# Antibody replacements at the surface of a helix-hairpin-helix domain

The binder covers a charged surface of short helices and connecting loops on a helix-hairpin-helix DNA-binding motif class 1 domain-containing protein from Balneolaceae. It is an antibody Fv with a heavy chain (HC) and a light chain (LC). All structures and binding effects described here, however plausible, are computed predictions rather than measurements.

Target sequence: MEVPKETASETEAEEVEPVSDIININTASLQQLQKLDGIGPAYAQRILDYREANDGFDSIDELVNVKGIGEKRLENIRPYIKLED

Starting Fv: VH: QVQLVQSGAEVKKPGASVKVSCKASGYTVTVRVMHWVRQAPGQRLEWMGWIILRSGYARYSQKFQDRVTITRDTSTTTAYMELSSLRSEDTAVYYCALITNDYDINTLSIWGQGTMVTVSS VL: DIVMTQSPDSLAVSLGERATINCKSSQSLLYKSDGQNALAWYQQKPGQPPNLLIYWASTRASGVPDRFSGSGSGTDFTLTISSLQAEDVAVYYCHQSYKTPYTFGGGTKVEIK

In silico complex, binder last:
């Protein structure tokens, strides 16, 4: 019937906007963080640990305070991360 | 290798401000984050804040948030800590300290020589 | 704020004997990611800046003699000097870098008996 499934399908299609390749490090899940090049499960969990302990990141550069994330690793991921939607 | 050299001792009146400098020098270690820590006579060490030298972004201990400003000069690899509205209890040795380039985040392995700031009427 | 409590406040130990210093944090310093504790030990001699001895609770910093060791996890940590030397007379501080503000213990003064 005239079920709103067409609206749901339309909504799902419109809601399936291109997921930004840019990952919000203040809200990203462990799985989402691992999409970053060079960020495996261990580094992703370290990002989450820092985020929890410090009430989020106020600057992308703050990532150098995360164990194992130095200048080189930060520069590699900088184009693909953000702090806010 | 890396040495942190701080500005000289200061004597201040209550209500004044003080600005302490800390210059990183020496061979090849990239200095990324500079911390400031103070120690009143006979008291424990007290963390004040840090600055990311590349961006100038700083975070402060909430205790000092209203009175401390940490800045840097990118051309000289120098950090500055300014403490305003000085009180007698601000009499302390002020240290800068840094993390090595190793994976040792927030572990302060290199310290400046300290700057004595005396606040007296 | 994470409160760091050291005991004892002072300790007198004969040359060559063991010195044991305890540090307790008001909350866990254990990182989930690697099981490491964000806990360091510093030595400070009069008129000098602190000197890093131990990081991650149990890893000796470069150049630190083998007689210094750290142990513990979570909230309870220990610094041990297995055979006290004259140059070990100093104040020792534990320090947490888990959460800002990064806080220090009250210190333990170690003296020769």
């Amino acid at each position: 019937m005239e079920v709103p499934k067409e609206t749901a399908s339309e909504t799902e299609a419109e809601e399936v906007e291109p997921v930004s390749d840019i990952i919000n490090i203040n809200t990203a899940s462990l799985q989402q963080l691992q999409k970053l090049d060079g960020i495996g499960p261990a580094y992703a969990q370290r990002i989450l640990d820092y985020r929890e302990a410090n009430d989020g990141f106020d600057s992308i550069d703050e990532l150098v305070n995360v164990k194992g994330i130095g200048e080189k690793r930060l520069e590699n991921i900088r184009p693909y991360i953000k702090l806010e939607d | 290798q890396v040495q942190l050299v701080q500005s000289g001792a200061e004597v201040k009146k209550p209500g004044a401000s003080v600005k302490v400098s800390c210059k990183a020098s020496g061979y090849t270690v990239t200095v990324r984050v500079m911390h400031w820590v103070r120690q009143a006579p006979g008291q424990r060490l007290e963390w004040m804040g840090w600055i990311i030298l590349r961006s100038g972004y700083a975070r402060y201990s909430q205790k000092f948030q209203d009175r401390v400003t940490i800045t840097r000069d990118t051309s000289t690899t120098t950090a500055y800590m300014e403490l305003s509205s000085l009180r007698s209890e601000d009499t302390a040795v002020y240290y800068c300290a840094l993390i090595t380039n190793d994976y040792d985040i927030n572990t302060l392995s290199i310290w400046g020589q300290g700057t004595m700031v005396t606040v007296s009427s | 704020d994470i409160v760091m409590t050291q005991s004892p406040d002072s300790l007198a130990v004969s040359l060559g004997e063991r010195a044991t210093i305890n540090c307790k944090s008001s909350q866990s310093l254990l990182y989930k990611s690697d099981g490491q504790n964000a806990l360091a030990w510093y030595q400070q001699k009069p008129g000098q800046p602190p000197n890093l001895l131990i990081y991650w609770a149990s890893t000796r910093a470069s150049g630190v003699p083998d007689r210094f060791s750290g142990s513990g996890s979570g909230t309870d940590f220990t610094l041990t000097i297995s055979s006290l030397q004259a140059e070990d007379v100093a104040v020792y501080y534990c320090h947490q870098s888990y959460k800002t503000p990064y806080t220090f213990g009250g210190g333990t003064k170690v003296e020769i008996k």

Numbering is sequential along each chain and follows no antibody scheme. Binder residues are marked HC or LC, and unmarked residues belong to the target. Initially, HC CDR2 lies against acidic Asp58, Asp61 and Glu62, while LC CDR1 meets the helix carrying Gln45, Arg46 and Asp49 and also reaches Lys67 in a loop. Each candidate is compared with the parent sequence, meaning the best design up to that point.

## HC p.Arg59Lys + p.Ile105Phe

This pair is predicted to be tolerated, and the parent sequence is kept. In CDR2, HC Lys59 preserves the arginine's salt bridges to Asp58 and Glu62 but loses its hydrogen bonds to the Asn54 and Gly56 backbone. In CDR3, HC Phe105 extends the isoleucine's packing from Asn65 to Lys67. Positive charge may be what matters most at HC 59, although the changes could offset each other.

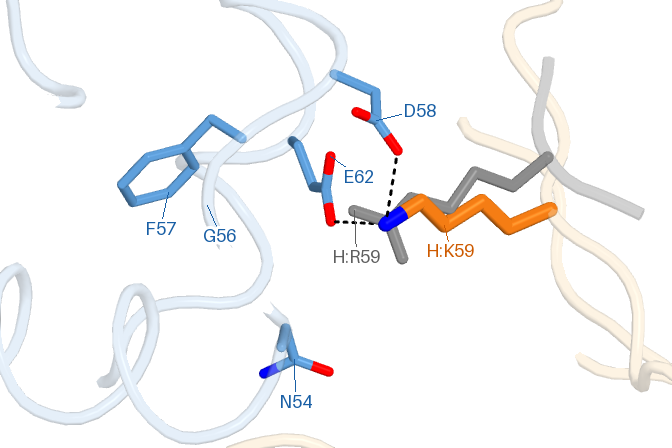
HC p.Arg59Lys near Asn54, Gly56, Asp58 and Glu62, with the old side chain in gray, the new in orange and target residues in blue. Only one of the repeated predictions is pictured each time, with dashes for its possible hydrogen bonds; the text follows the consensus of the predictions, so the two can differ.

## HC p.Val33Gln; LC p.Lys32His

Predicted affinity decreases. In the parent sequence, HC Val33 in CDR1 grazes Val64 and Asn65, and LC Lys32 forms a salt bridge with Glu52. Mostly neutral histidine would probably weaken that pairing, but the candidate cannot be placed reliably on the target, so the cause is unresolved.

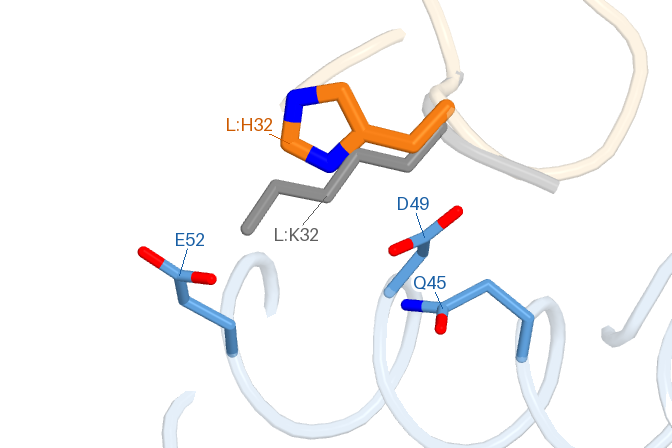
LC p.Lys32His beside Gln45, Asp49 and Glu52.

## HC p.Ser55Glu + p.Tyr57Arg + p.Arg59Pro; LC p.Lys99Arg

These replacements are predicted to be damaging, and their binding geometry is uncertain. In the parent sequence, HC Ser55 hydrogen-bonds to Asp61, HC Tyr57 to Asp58, and LC Lys99 in CDR3 rests on Ala53. Glutamate could repel Asp61, while proline cannot reproduce the salt bridges of HC Arg59.

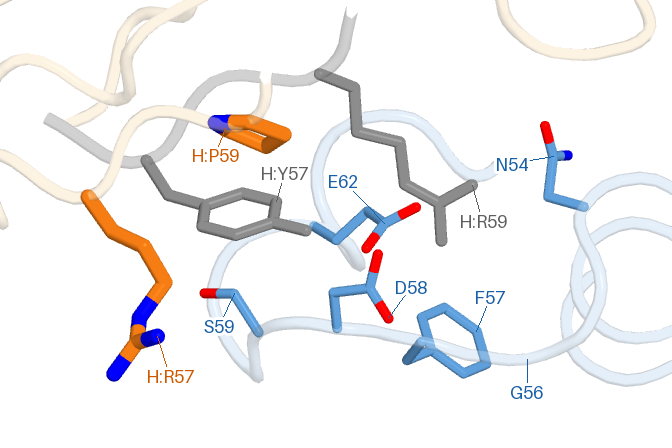
HC p.Arg59Pro + p.Tyr57Arg near Asp58, Ser59 and Glu62.

## HC p.Ile52Gln + p.Ser55Tyr; LC p.Lys32Tyr + p.Tyr98Gln

Predicted affinity decreases sharply, and no dependable complex emerges. Glutamines replace the side chains that pack against Asp61 and Glu62 (HC Ile52) and Ala53 (LC Tyr98), while bulky tyrosines replace the polar partners of Asp61 and Glu52. Lost packing and crowding are both possible causes.

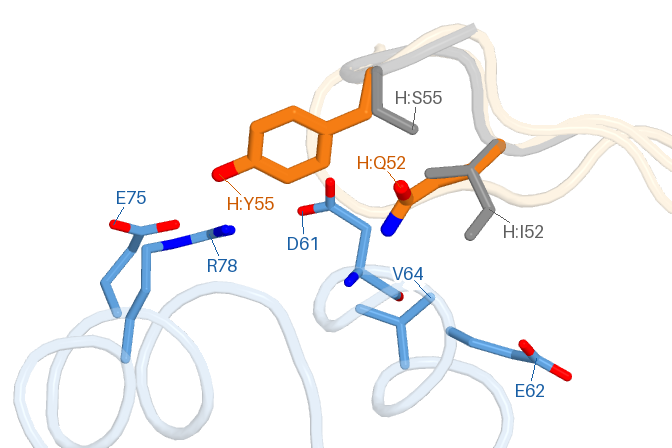
HC p.Ser55Tyr + p.Ile52Gln, laid onto the parent's pose, near Asp61, Glu62 and Val64.

## HC p.Arg54Asn + p.Asn106Leu; LC p.Ser33Ala + p.Gln36Glu

This combination is predicted to be advantageous and becomes the parent sequence. HC Leu106 in CDR3 packs against Val66 and Lys67, where asparagine made no lasting contact. LC Glu36 turns a glancing contact with Lys67 into a salt bridge. HC Asn54 gives up the arginine's salt bridge to Glu75 but also removes a positive charge near Arg78. LC Ala33 loses the serine hydroxyl's bond to Asp49, keeping the backbone bond and the packing on Gln45 and Arg46.

Elsewhere, HC Asp104 now touches Lys67 and LC Asp34 pairs with Arg46. Better complementarity around Lys67 may explain the gain, though no replacement is isolated.

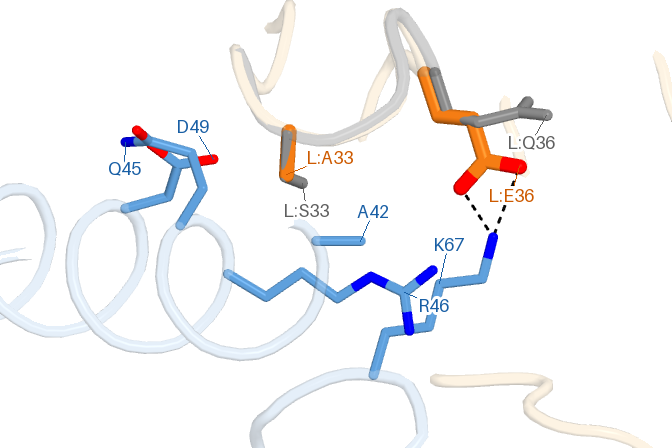
LC p.Ser33Ala + p.Gln36Glu with Gln45, Arg46, Asp49 and Lys67.

## HC p.Ser55Ala + p.Asp104Gln; LC p.Tyr98Leu

Predicted affinity is essentially unchanged, so the parent sequence stands. HC Ala55 packs on Asp61, which the serine now only brushes, and HC Tyr103 gains packing and a backbone hydrogen bond with Gly68. Conversely, HC Gln104 loses the aspartate's contact with Lys67, and LC Leu98 scarcely reaches Ala53. Gains and losses may cancel.

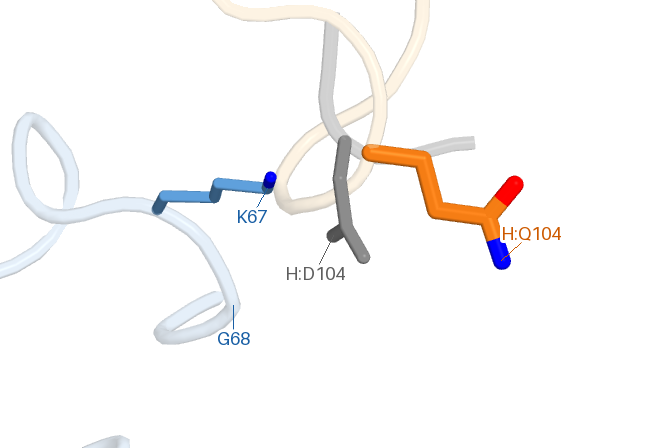
HC p.Asp104Gln near Lys67 and Gly68.

## HC p.Arg32His + p.Ile52Val; LC p.Ala33Gly + p.Tyr98Phe

The candidate is predicted to be damaging. HC His32 loses the arginine's contact with Val64, and the shorter HC Val52 keeps Asp61 but not Glu62. LC Gly33 retains the backbone bond to Asp49 without covering Gln45 and Arg46, while LC Phe98 still rests on Ala53. LC Thr100 gains a bond to Asn54, but HC Arg59 loses one to Gly56. Smaller side chains probably leave the interface underpacked.

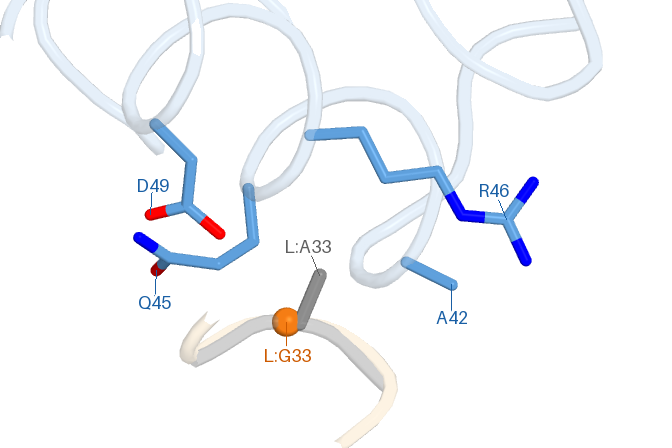
LC p.Ala33Gly facing Gln45, Arg46 and Asp49.

## HC p.Trp50Tyr + p.Tyr57His + p.Leu106Asp

Predicted affinity decreases. HC Tyr50 exchanges the tryptophan's packing on Glu62 for hydrogen bonds to Glu62 and Asn65, and HC His57 bonds to Glu62 instead of Asp58. HC Asp106 abandons the leucine's contacts with Val66 and Lys67. The new polar bonds, which must compete with water, apparently fail to repay the lost hydrophobic contact.

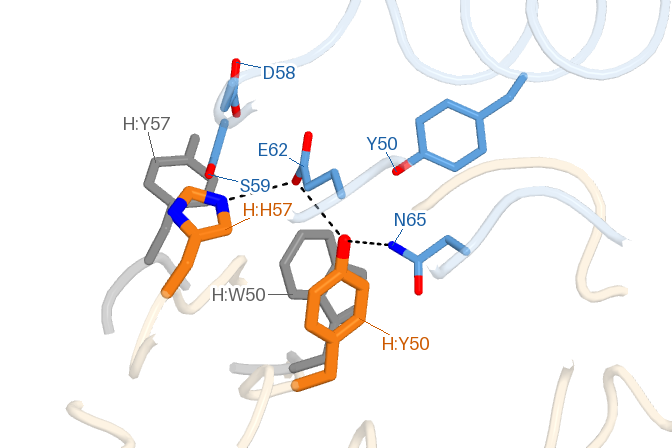
HC p.Tyr57His + p.Trp50Tyr among Asp58, Ser59, Glu62 and Asn65.

## HC p.Ser55Pro + p.Tyr57His

Predicted affinity increases, and both replacements are carried forward. HC Pro55 packs on Asp61, firming up the serine's marginal contact, and may stiffen CDR2. HC His57 keeps the packing on Asp58 and Ser59 without the tyrosine's hydrogen bond. Because this histidine also occurs in the preceding candidate, it evidently does not ensure a gain, and its own contribution is unclear.

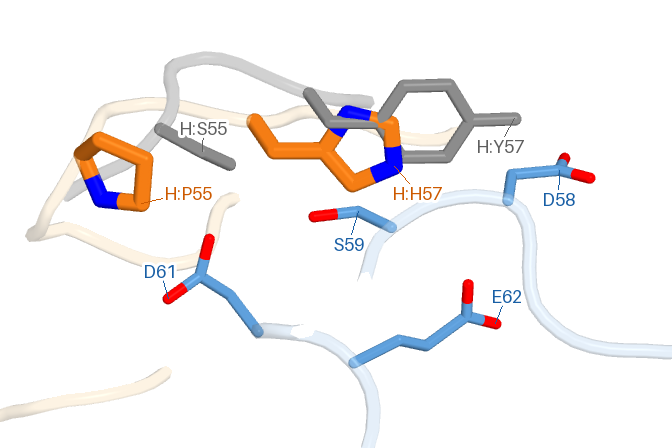
HC p.Tyr57His + p.Ser55Pro against Asp58, Ser59 and Asp61.

## HC p.Ile52Arg; LC p.Tyr31His + p.Tyr98Phe

This set is predicted to be strongly damaging, leaving no trustworthy pose. In the parent sequence, HC Ile52 fits against Asp61, Glu62 and Val64, LC Tyr31 covers Asp49, and LC Tyr98 covers Ala53. Arginine suits the nearby acids in charge but may be too long for the space. Shrinking the ring at LC 31 could also contribute.

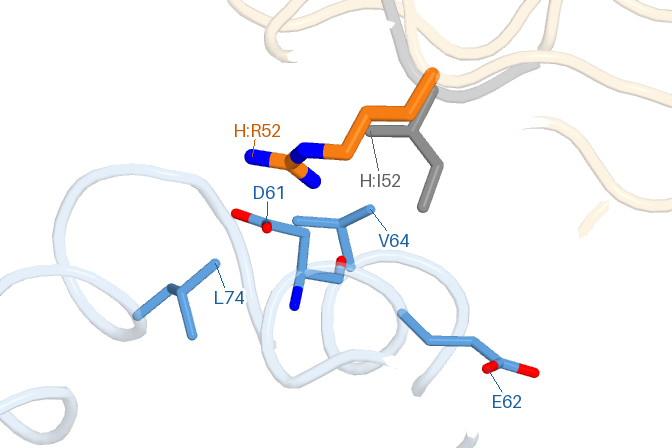
HC p.Ile52Arg, laid onto the parent's pose, near Asp61, Glu62 and Val64.

## HC p.Arg59Gln; LC p.Tyr98Thr

A large decrease in affinity is predicted, and the model cannot settle on a binding mode. Neutral glutamine cannot supply the salt bridge from HC Arg59 to Asp58, and threonine may be too short to reach Ala53 as LC Tyr98 does. Either loss could be responsible.

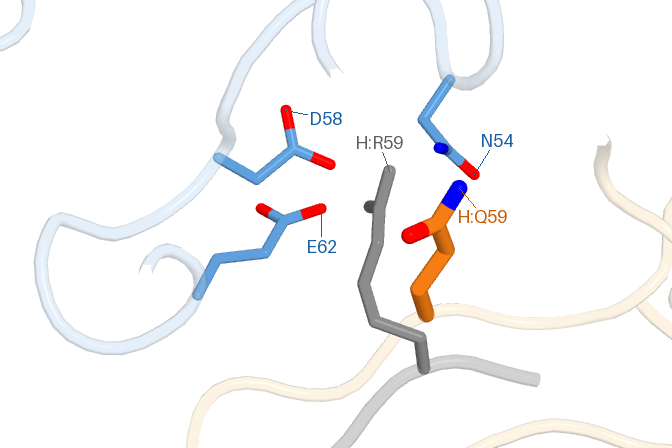
HC p.Arg59Gln near Asn54, Asp58 and Glu62.

## HC p.Arg59Gly + p.Leu106Ile

The pair is predicted to be severely damaging, with no credible placement on the target. Glycine removes the charge facing Asp58, and β-branched isoleucine might disturb the leucine's fit on Asn65, Val66 and Lys67. Proline, glutamine and glycine at HC 59 all accompany losses whereas lysine is tolerated, suggesting a need for positive charge.

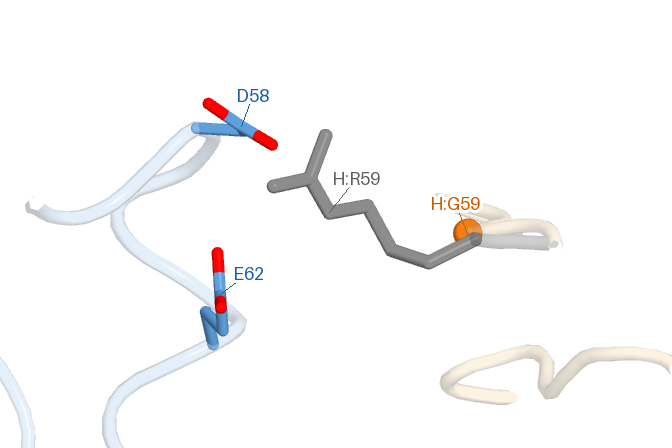
HC p.Arg59Gly opposite Asp58 and Glu62.

## LC p.Tyr31Trp + p.Lys32Ser + p.Ser97Asn

These replacements are predicted to be advantageous and enter the parent sequence. LC Trp31 spreads over Asp49, Tyr50 and Ala53, where tyrosine covered only Asp49. LC Ser32 keeps the backbone bond to Asp49 but gives up the lysine's Gln45 contact and Glu52 salt bridge, which thus appears dispensable here. Neither residue at LC 97 steadily touches the target, though LC Thr100 gains a backbone bond to Asn54. The broader aromatic contact is a plausible, unisolated source of the gain.

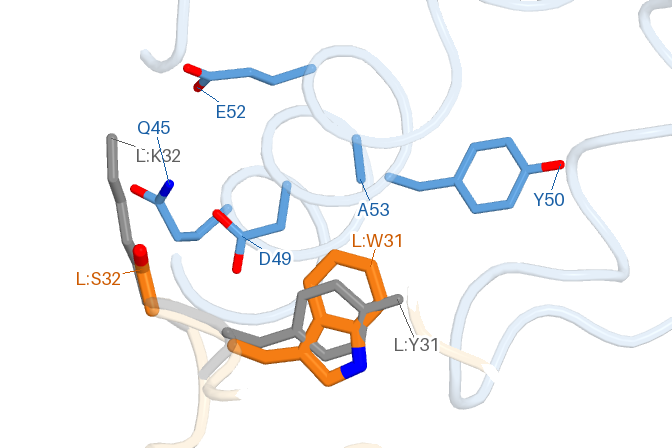
LC p.Lys32Ser + p.Tyr31Trp along Asp49, Tyr50, Glu52 and Ala53.

## HC p.Thr30Asn + p.Ile99Lys + p.Leu106Met

The candidate is predicted to be tolerated and is not adopted. HC Asn30 in CDR1 preserves the threonine's hydrogen bond to Glu71. HC Lys99 just reaches Asn65, where isoleucine had no steady contact. HC Met106 keeps only Lys67 among the leucine's partners, so nonpolar contact with that lysine may suffice.

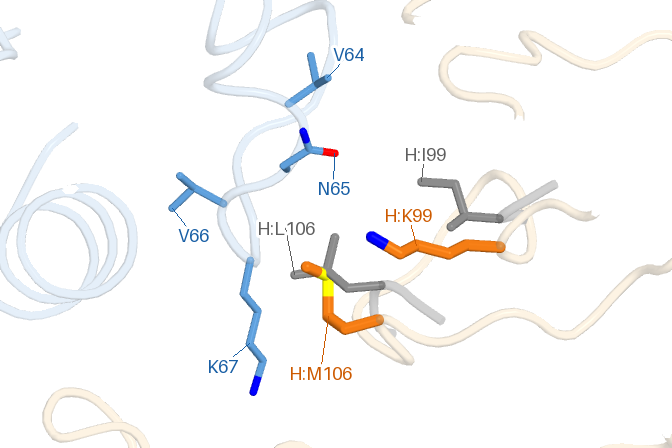
HC p.Leu106Met + p.Ile99Lys near Asn65, Val66 and Lys67.

## HC p.Asn54Lys + p.Leu106Gly; LC p.Ala33Ser

Predicted affinity decreases. HC Lys54 trades a faint Asp61 contact for a salt bridge to Glu71, while HC Thr30 loses its bond to that glutamate. LC Ser33 restores the side-chain bond to Asp49, and LC Asp34 switches from Arg46 to Lys67. HC Gly106 loses all the leucine's packing, which may outweigh the polar additions.

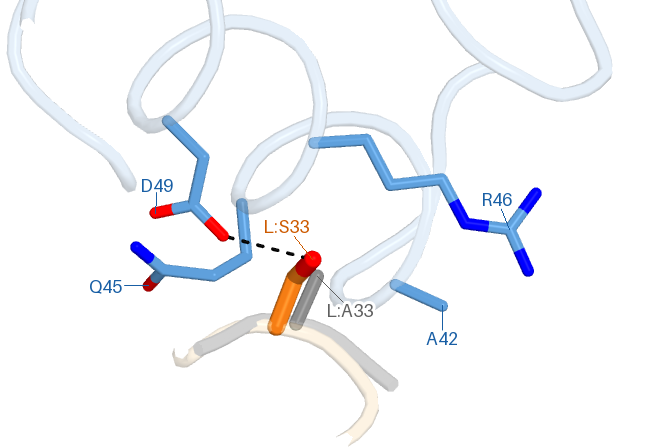
LC p.Ala33Ser beside Gln45, Arg46 and Asp49.

## HC p.Val31Ile + p.Tyr103Leu; LC p.Ala33Met + p.Asp34Thr

Predicted affinity decreases markedly. HC Ile31 loses the valine's packing on Val64 and Glu71, and HC Leu103 loses the tyrosine's hold on Gly68, Ile69 and Gly70. LC Met33 retains only Gln45, and LC Thr34 cannot form the Arg46 salt bridge. HC Asn101 gains bonds to the target backbone, but LC contacts with Asp49, Ala53 and Asn54 disappear. Methionine may be too bulky, pushing the LC off the helix.

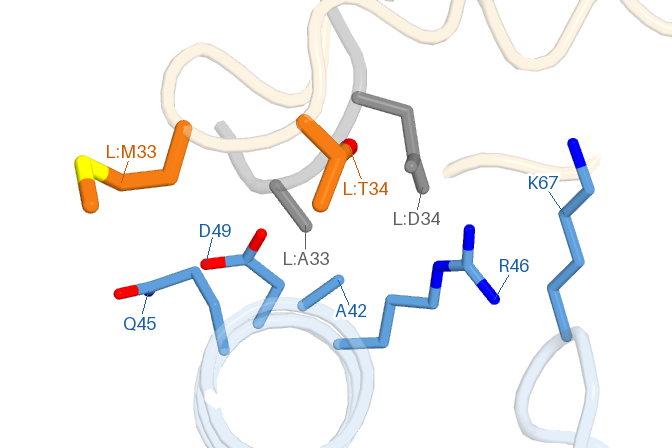
LC p.Ala33Met + p.Asp34Thr near Gln45, Arg46, Asp49 and Lys67.

## The resulting Fv and what the predictions favor

The best design carries HC p.Arg54Asn + p.Ser55Pro + p.Tyr57His + p.Asn106Leu and LC p.Tyr31Trp + p.Lys32Ser + p.Ser33Ala + p.Gln36Glu + p.Ser97Asn. Its predicted affinity is far higher than that of the starting Fv, although the interface is modelled with only moderate confidence.

Final Fv: VH: QVQLVQSGAEVKKPGASVKVSCKASGYTVTVRVMHWVRQAPGQRLEWMGWIILNPGHARYSQKFQDRVTITRDTSTTTAYMELSSLRSEDTAVYYCALITNDYDILTLSIWGQGTMVTVSS VL: DIVMTQSPDSLAVSLGERATINCKSSQSLLWSADGENALAWYQQKPGQPPNLLIYWASTRASGVPDRFSGSGSGTDFTLTISSLQAEDVAVYYCHQNYKTPYTFGGGTKVEIK

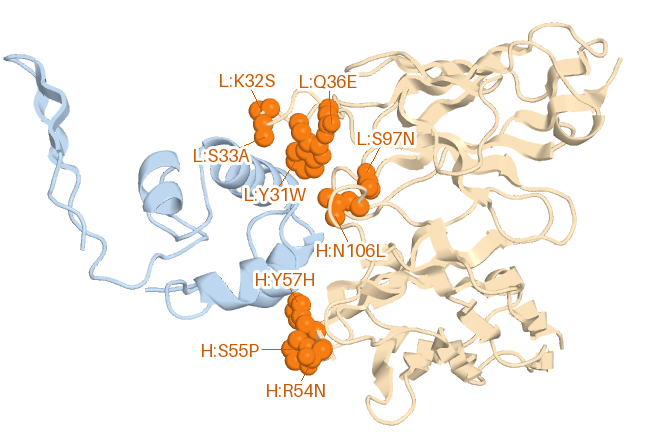
The final complex, with the target in pale blue, the binder in pale orange and side chains that differ from the start as orange spheres.

Because replacements always come in groups, preferences at single positions are inferences. At the acidic patch of Asp58, Asp61 and Glu62, the predictions favor a positive charge at HC 59, surrounded by packing from HC Trp50, Ile52, Pro55 and His57. Along the helix from Gln45 to Ala53, they favor a broad aromatic ring at LC 31, a small side chain such as alanine at LC 33, and backbone hydrogen bonds to Asp49. Near the Lys67 loop, they favor leucine or methionine at HC 106 and tyrosine at HC 103, with LC Glu36 and LC Asp34 pairing with Lys67 and Arg46.

The changes to avoid are those that accompany predicted losses: removing the charge at HC 59, shrinking HC 52 or making it polar, placing glycine or a bulky residue at LC 33, and giving up hydrophobic packing at HC 106 while adding polar contacts elsewhere.